# Side-chain changes in a minibinder against the PRC barrel domain of RimM

The target is the PRC barrel domain of ribosome maturation factor RimM from *Acidobacterium capsulatum*.

Target sequence: DQDAAYISDLIGCDVWDEAAGQRVGIVQDVDRQASHVDLLVVDCENGQRAEIPFVKAFLVKLDTTGKRITMRLPEGL

Starting binder sequence: MEELTGEELAEAMAEVLARQYAKGSKNLEWYVKAFLRFLKDEPSLSDEEKKRLLKLYIEKSKERNPELVDVIMKVLNQ

Structure prediction before any mutation:
Amino acid sequence: DQDAAYISDLIGCDVWDEAAGQRVGIVQDVDRQASHVDLLVVDCENGQRAEIPFVKAFLVKLDTTGKRITMRLPEGL
Amino acid sequence: MEELTGEELAEAMAEVLARQYAKGSKNLEWYVKAFLRFLKDEPSLSDEEKKRLLKLYIEKSKERNPELVDVIMKVLNQ
């Protein structure tokens, strides 16, 4: 099942913000109920759970084998 | 992962903003900044297209919850 494989590839990945050079957190789930975009549900190091749009506009590099998603995000997350 | 049009991204980010507002997020401005950064940095968008997409983002956010307009305007006025 491609959807299960897609989700399992993303869950457990570290999310890194290239602009800040900082780790954001770990993907805990993929929220697929939003229109037009899947959302990474990330447990952030600040103790909050963020929903980050998983879209090409924010994506720098996807390395599911290495369990890392590198993104370019605004400061202050 | 599909590449979203600017319109699709505006709608999706308005939905995300509304969901964050409803759950009481302390970081609403970050979501507005994310969409504004896309508009600023996307080389394929003319100034006219950026204005149109910003207007759409505001309209879609307002449709979900009029209070989101205040959040967006706060960031724009920084």
């Amino acid at each position: 099942d491609q959807d299960a494989a897609y989700i399992s590839d993303l869950i457990g990945c570290d999310v890194w913000d290239e602009a800040a050079g900082q780790r954001v957190g770990i993907v805990q789930d993929v929220d697929r109920q939003a229109s037009h975009v899947d959302l990474l549900v990330v447990d952030c190091e600040n103790g909050q759970r963020a929903e980050i749009p998983f879209v090409k506009a924010f994506l720098v590099k996807l390395d599911t084998t290495g369990k890392r998603i590198t993104m370019r995000l605004p400061e202050g997350l | 992962m599909e590449e979203l049009t600017g319109e699709e991204l505006a709608e999706a980010m308005a939905e995300v903003l509304a969901r964050q507002y409803a759950k009481g997020s302390k970081n609403l401005e970050w979501y507005v900044k994310a969409f504004l950064r896309f508009l600023k940095d996307e080389p394929s968008l003319s100034d006219e297209e950026k204005k149109r997409l910003l207007k759409l983002y505001i309209e879609k956010s307002k449709e979900r919850n009029p209070e989101l307009v205040d959040v967006i305007m706060k960031v724009l006025n920084q």

All structures and effects on binding described here come from computational prediction rather than laboratory measurement.

## 1. Lysine 23 to tyrosine

Changing binder lysine 23 to tyrosine is predicted to be neutral relative to the reference, meaning the best design so far, here the starting sequence. In the binder's first helix, Lys23 forms a salt bridge with target Glu51, and tyrosine offers the same residue a hydrogen bond. One polar interaction seems to substitute for the other, and lysine is retained.

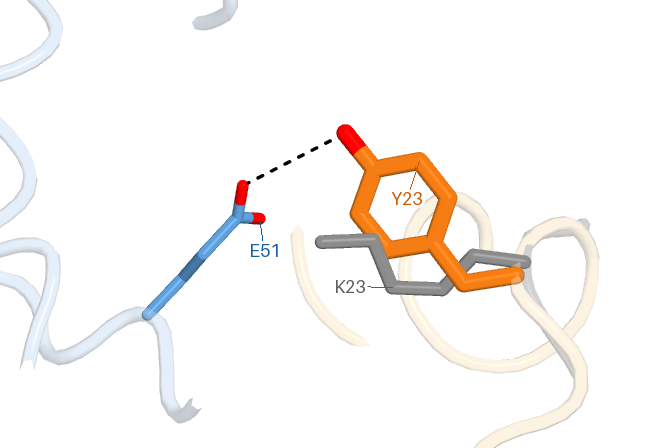
Lysine 23 to tyrosine beside target Glu51, with the old side chain gray, the new one orange and target residues blue. Only one of the repeated predictions is pictured each time, with dashes for its possible hydrogen bonds; the text follows the consensus of the predictions, so the two can differ.

## 2. Asparagine 27 to aspartate

The calculation is essentially indifferent to changing asparagine 27 to aspartate, and the reference stands. From the loop between the binder's first and second helices, Asn27 hydrogen-bonds to the backbone of target Gly76. Aspartate instead rests against target Leu77, an exchange that appears to be roughly even.

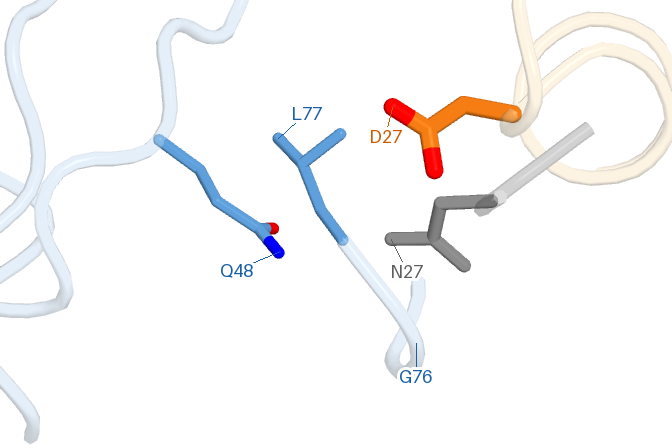
Asparagine 27 to aspartate, with target Gln48, Gly76 and Leu77.

## 3. Aspartate 41 to leucine

Changing aspartate 41 to leucine is predicted to strengthen binding, and this candidate becomes the reference. Asp41, in the binder's second helix, has no consistent partner, whereas leucine lies against target Arg72. Binder Arg37 meanwhile moves from that arginine onto target Leu73 and Pro74. Arginine carries its charge on a long hydrocarbon stem, which may explain why a nonpolar neighbor suits it.

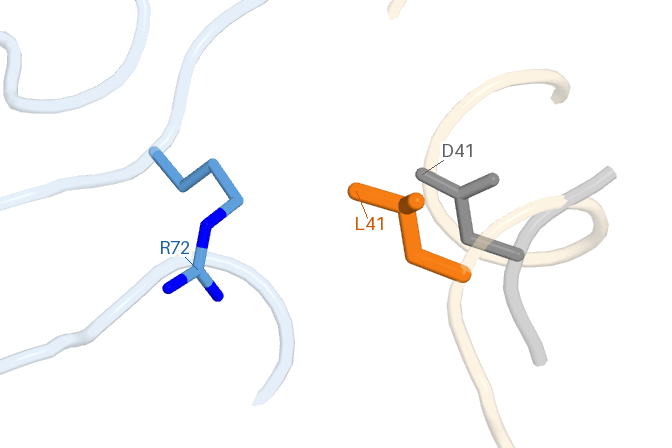
Aspartate 41 to leucine, with target Arg72.

## 4. Arginine 37 to serine

Arginine 37 to serine is slightly favored by the calculation and is carried forward. In the second helix, binder Arg37 covers target Leu73 and Pro74, while the short serine only grazes the proline. Reduced contact does not explain a gain, although removing a positive charge near target Arg72 may help.

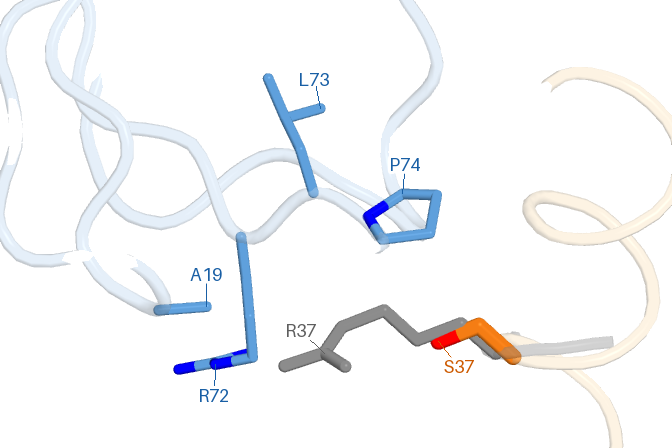
Arginine 37 to serine, with target Arg72, Leu73 and Pro74.

## 5. Tryptophan 30 to valine

Changing tryptophan 30 to valine is predicted to weaken binding greatly. From the second helix, binder Trp30 spreads across target Pro53, Leu73, Pro74, Gly76 and Leu77 and hydrogen-bonds to the Pro74 backbone. Valine reaches only target Leu77 and has no side-chain donor. Losing both the broad nonpolar surface and the bond probably accounts for the penalty, and tryptophan stays.

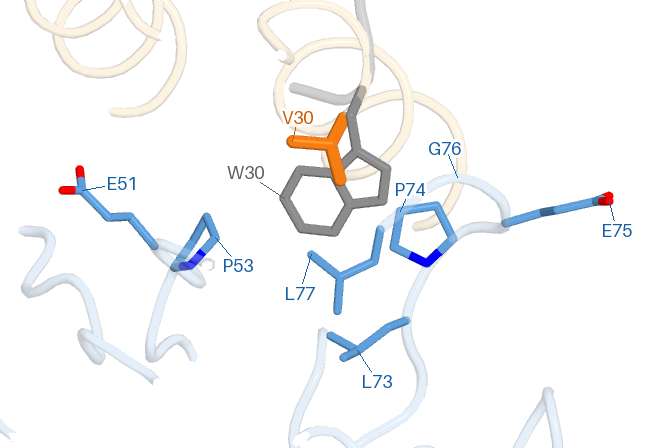
Tryptophan 30 to valine, with target Pro53 and the segment from Leu73 to Leu77.

## 6. Glutamate 15 to arginine and phenylalanine 38 to tyrosine

The candidate combining glutamate 15 to arginine with phenylalanine 38 to tyrosine slightly outperforms the reference in silico and replaces it. In the first helix, binder Glu15 contacts target Ala34 and hydrogen-bonds to target Ser35, whereas arginine bonds to target Gln33. In the second helix, binder Phe38 leans on target Ala57, while tyrosine skims target Val55, Ala57 and Phe58. The binder also shifts, bringing its Leu4 against target His36 and Val55 and its Glu8 into a hydrogen bond with that histidine. This comparison alone cannot divide the credit between the changes.

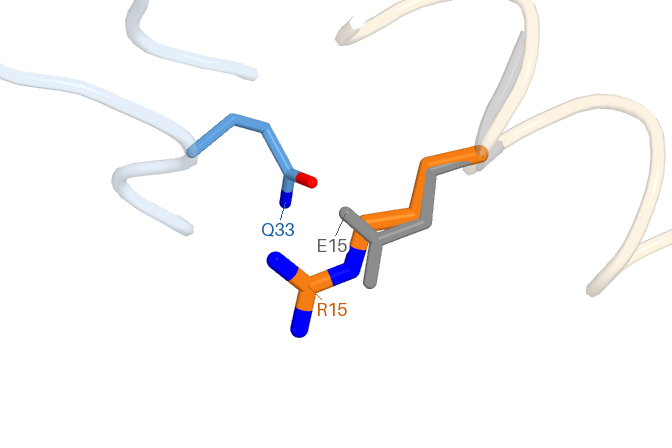
Glutamate 15 to arginine near target Gln33, with the old binder superimposed on the new pose.

## 7. Methionine 1 to tryptophan and tryptophan 30 to leucine

Together, methionine 1 to tryptophan and tryptophan 30 to leucine are predicted to be strongly deleterious, and neither is kept. Binder Met1 has no stable contact in the reference, while Trp1 reaches target Asp3, Ala4, Lys56 and Leu59 in a shifted pose. Binder Leu30 maintains nonpolar contacts but gives up target Ile52, Leu73 and Gly76 and the bond to the Pro74 backbone. Candidate 5 makes the loss of Trp30 the likelier cause, though it is not isolated here.

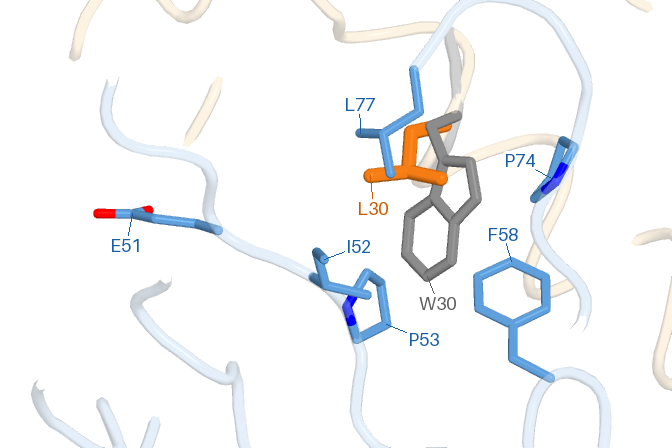
Tryptophan 30 to leucine near target Ile52, Pro53, Phe58, Pro74 and Leu77, with the old binder overlaid on the new pose.

## 8. Glutamate 2 to asparagine

Glutamate 2 to asparagine is disfavored by the calculation, leaving the reference unchanged. In the binder's N-terminal loop, either residue touches target His36, and asparagine adds a hydrogen bond to the backbone of target Ser35. Binder Leu4, however, leaves target Val55, a loss that may outweigh the added bond.

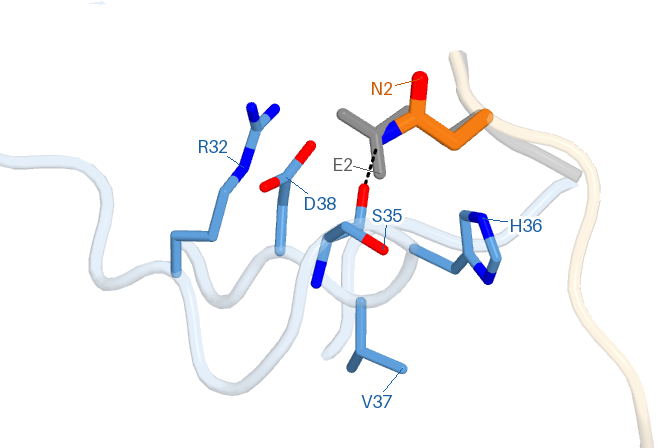
Glutamate 2 to asparagine, with target Arg32, Ser35, His36 and Asp38.

## 9. Tyrosine 38 to leucine

With tyrosine 38 changed to leucine, the candidate underperforms in silico and is set aside. Leucine sits more firmly against target Val55 and Phe58 than tyrosine does, so local packing does not explain the result. The cost may arise elsewhere, since binder Leu4 and Leu9 lose target Val55 and binder Glu8 loses its bond to target His36.

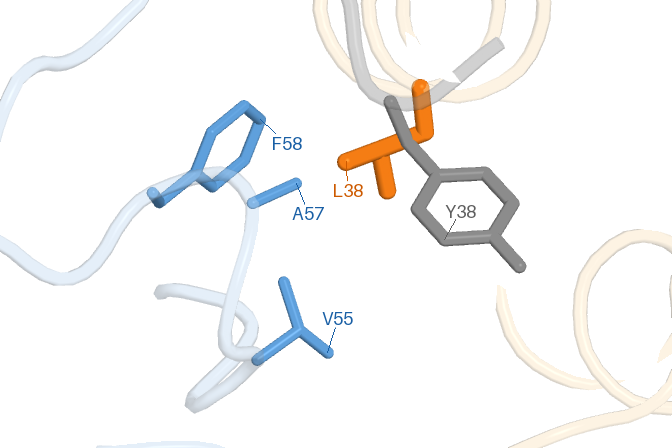
Tyrosine 38 to leucine, with target Val55, Ala57 and Phe58.

## 10. Methionine 13 to isoleucine and glutamate 42 to tyrosine

Pairing methionine 13 to isoleucine with glutamate 42 to tyrosine is predicted to weaken binding severely, so the reference holds. In the first helix, isoleucine meets target Pro53 as methionine does. Binder Glu42, in the loop after the second helix, brushes target Ala57, while tyrosine finds no lasting partner. A β-branched residue may fit the proline less well than flexible methionine, but the contacts do not show which change is responsible.

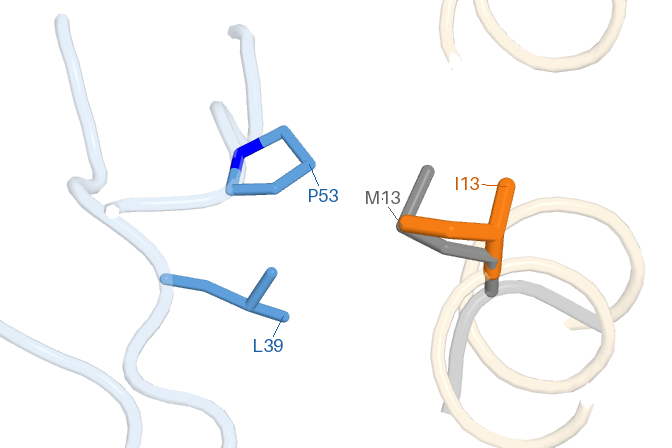
Methionine 13 to isoleucine, with target Leu39 and Pro53.

## 11. Methionine 13 to leucine

Methionine 13 to leucine is predicted to be deleterious and is not adopted. Contact with target Pro53 again persists, although binder Leu4 withdraws from target His36 and Val55. Hydrophobicity alone thus seems insufficient at position 13. A preference for an unbranched, adaptable side chain would fit both this candidate and the previous one.

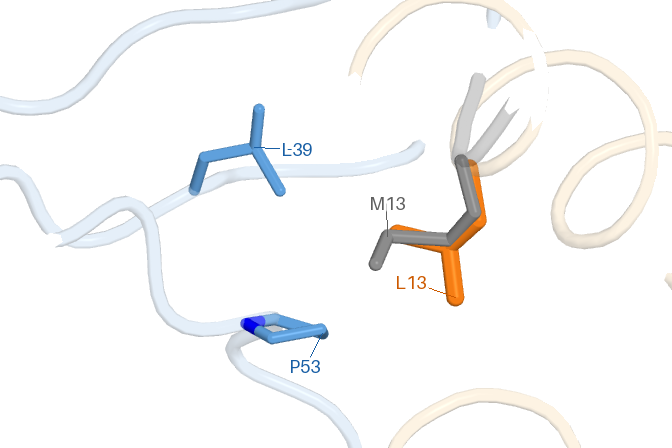
Methionine 13 to leucine, with target Leu39 and Pro53.

## 12. Arginine 15 to leucine and tyrosine 31 to phenylalanine

The calculation disfavors arginine 15 to leucine combined with tyrosine 31 to phenylalanine, and both are dropped. Binder Leu15 exchanges the hydrogen bond to target Gln33 for contact with target Ala34 and Ser35. In the second helix, binder Phe31 lies against target Glu51 and Pro53 but lacks the hydroxyl that bonds to the Glu51 backbone. The pose moves, and either missing bond could contribute.

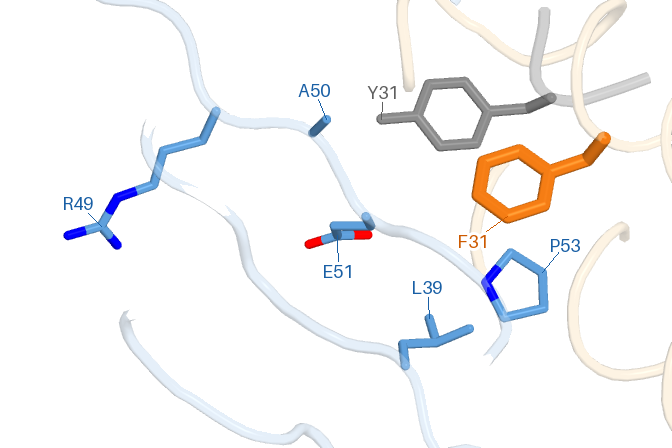
Tyrosine 31 to phenylalanine, with target Leu39, Glu51 and Pro53.

## 13. Tyrosine 38 to tryptophan and leucine 41 to aspartate

Changing tyrosine 38 to tryptophan and leucine 41 to aspartate is predicted to weaken binding, and the reference is retained. The binder repositions, with its Trp38 against target Ala57 and Phe58. Binder Leu41 touches target Phe58 in the reference, whereas aspartate makes no persistent contact. This agrees with the preference for leucine in candidate 3, although the tryptophan may also be costly.

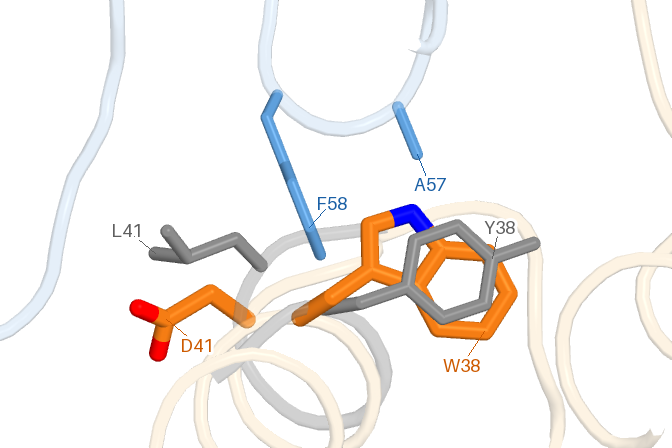
Tyrosine 38 to tryptophan and leucine 41 to aspartate near target Ala57 and Phe58, with the old binder overlaid on the new pose.

## 14. Valine 16 to asparagine

Valine 16 to asparagine underperforms by a wide margin in silico, so valine remains. From the first helix, binder Val16 nestles against target Leu39 and Glu51, and asparagine keeps only the leucine contact. Placing an amide against a hydrocarbon side chain probably strips it of water without supplying hydrogen bonds in return.

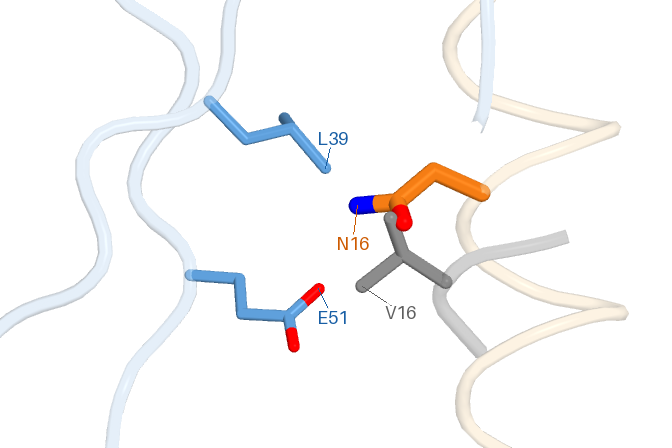
Valine 16 to asparagine, with target Leu39 and Glu51.

## 15. Tyrosine 31 to lysine

Tyrosine 31 to lysine is strongly disfavored by the calculation and is discarded. Binder Tyr31 both rests on target Glu51 and hydrogen-bonds to its backbone. Lysine could in principle pair with that glutamate, but the prediction cannot place this binder reliably, so its contacts are unknown. The ring and hydroxyl apparently provide something that a complementary charge cannot replace.

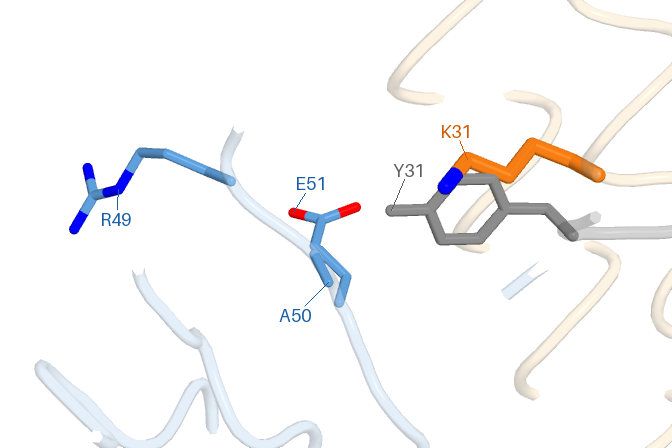
Tyrosine 31 to lysine, with target Arg49, Ala50 and Glu51.

## 16. Arginine 15 to glutamate

Returning arginine 15 to glutamate is predicted to weaken binding, and arginine is kept. Glutamate recovers its contacts with target Ala34 and Ser35, but the bond to target Gln33 disappears and the binder shifts, taking its Leu4 and Leu9 off target Val55. Because binder Tyr38 is unchanged, this reversal isolates a predicted benefit of Arg15, perhaps through the pose it supports.

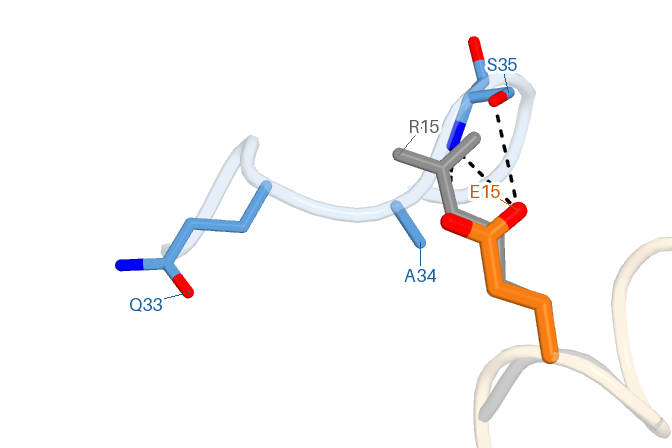
Arginine 15 to glutamate near target Gln33, Ala34 and Ser35, with the old binder superimposed on the new pose.

## 17. Tyrosine 38 to tryptophan

On its own, tyrosine 38 to tryptophan is predicted to be highly deleterious, and the reference stands. Light contact across target Val55, Ala57 and Phe58 gives way to packing against Ala57 alone. The bulkier ring may push the binder out of position, as its Leu4 and Glu8 both lose target His36. The contacts do not clearly explain why candidate 13, which also carries this change, suffers less.

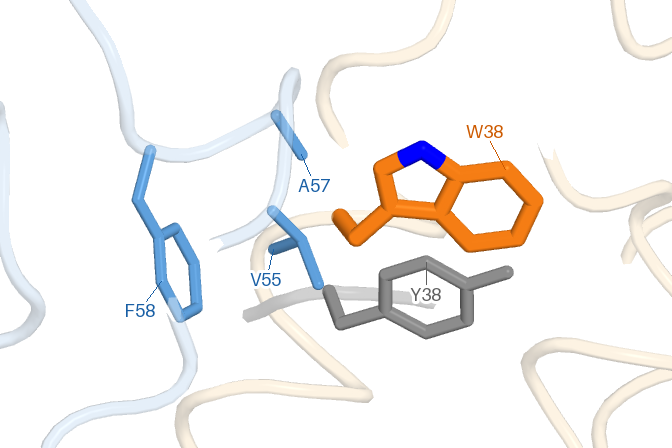
Tyrosine 38 to tryptophan, with target Val55, Ala57 and Phe58.

## 18. Arginine 19 to lysine and tyrosine 31 to phenylalanine

The candidate carrying arginine 19 to lysine and tyrosine 31 to phenylalanine underperforms in silico and is not retained. In the first helix, binder Arg19 forms salt bridges with target Asp31 and Glu51. In the altered pose, lysine bridges only to the aspartate and touches target Ala34. Binder Phe31 again lacks the backbone hydrogen bond. Each change removes a polar link to target Glu51, a plausible cause that cannot be assigned to either alone.

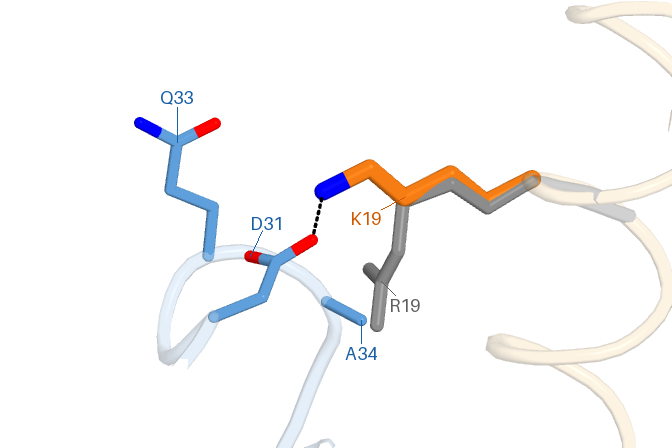
Arginine 19 to lysine near target Asp31, Gln33 and Ala34, with the old binder overlaid on the new pose.

## 19. Glutamate 2 to asparagine, alanine 34 to leucine and serine 37 to glutamine

The combination of glutamate 2 to asparagine, alanine 34 to leucine and serine 37 to glutamine is predicted to be beneficial and becomes the reference. In the second helix, binder Leu34 keeps alanine's contact with target Phe58 and extends to target Pro74. Binder Gln37 likewise stays against that phenylalanine and adds a hydrogen bond to the backbone of target Arg72. Binder Asn2 trades glutamate's packing against target His36 for glancing contact with target Arg32, His36 and Asp38. Since that change alone is disfavored in candidate 8, the gain probably comes from the longer side chains at 34 and 37, though neither is tested separately.

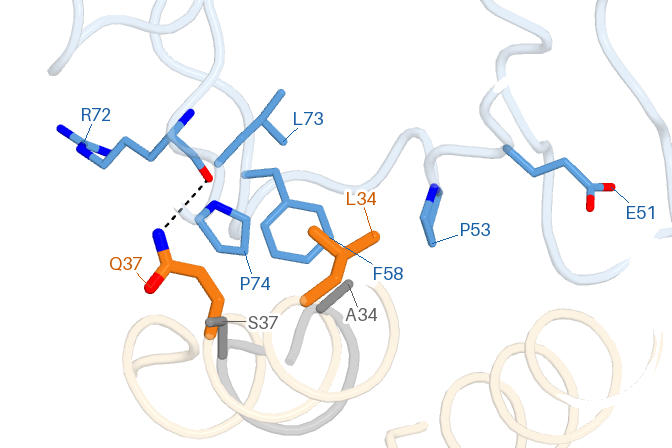
Alanine 34 to leucine and serine 37 to glutamine, with target Phe58, Arg72 and Pro74.

## The final design and what the target favors

Candidate 19 is the best design overall and far outperforms the starting binder in silico. It differs from the start by carrying Asn2, Arg15, Leu34, Gln37, Tyr38 and Leu41.

Final binder sequence: MNELTGEELAEAMARVLARQYAKGSKNLEWYVKLFLQYLKLEPSLSDEEKKRLLKLYIEKSKERNPELVDVIMKVLNQ

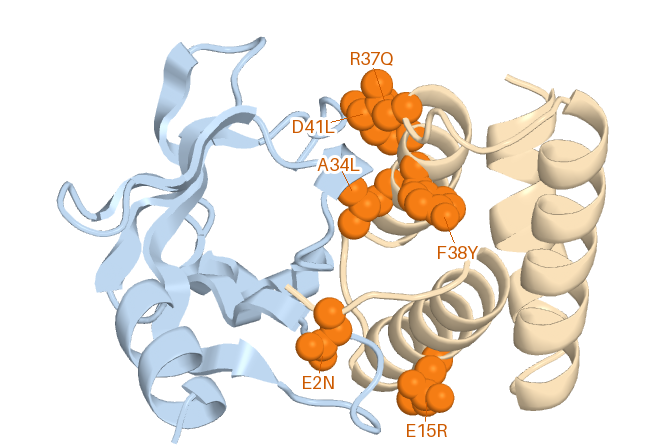
The final complex, with the target pale blue, the binder pale orange and side chains that differ from the start as orange spheres.

The predictions favor an interface built around binder Trp30, Tyr31 and Val16. Position 30 calls for a large aromatic side chain that covers the target loop around Pro74 and donates a hydrogen bond to its backbone. Position 31 calls for a ring with a hydroxyl that reaches the backbone of target Glu51, and position 16 for a compact nonpolar group against target Leu39. Beside them, flexible methionine at binder position 13 suits target Pro53.

Along the first helix, the calculation prefers long polar side chains, with binder Arg15 reaching target Gln33 and, less certainly, binder Arg19 spanning target Asp31 and Glu51. Along the second, it favors leucine at 41 near target Ala57 and Arg72, tyrosine over leucine or tryptophan at 38, and leucine at 34 together with glutamine at 37 against target Phe58.

The predictions argue against smaller aliphatic residues at binder position 30, lysine at 31, a polar amide at 16, branched side chains at 13 and aspartate at 41. They also caution against judging a change by its own contacts, because closer local packing or an added hydrogen bond can accompany losses elsewhere and weaker predicted binding.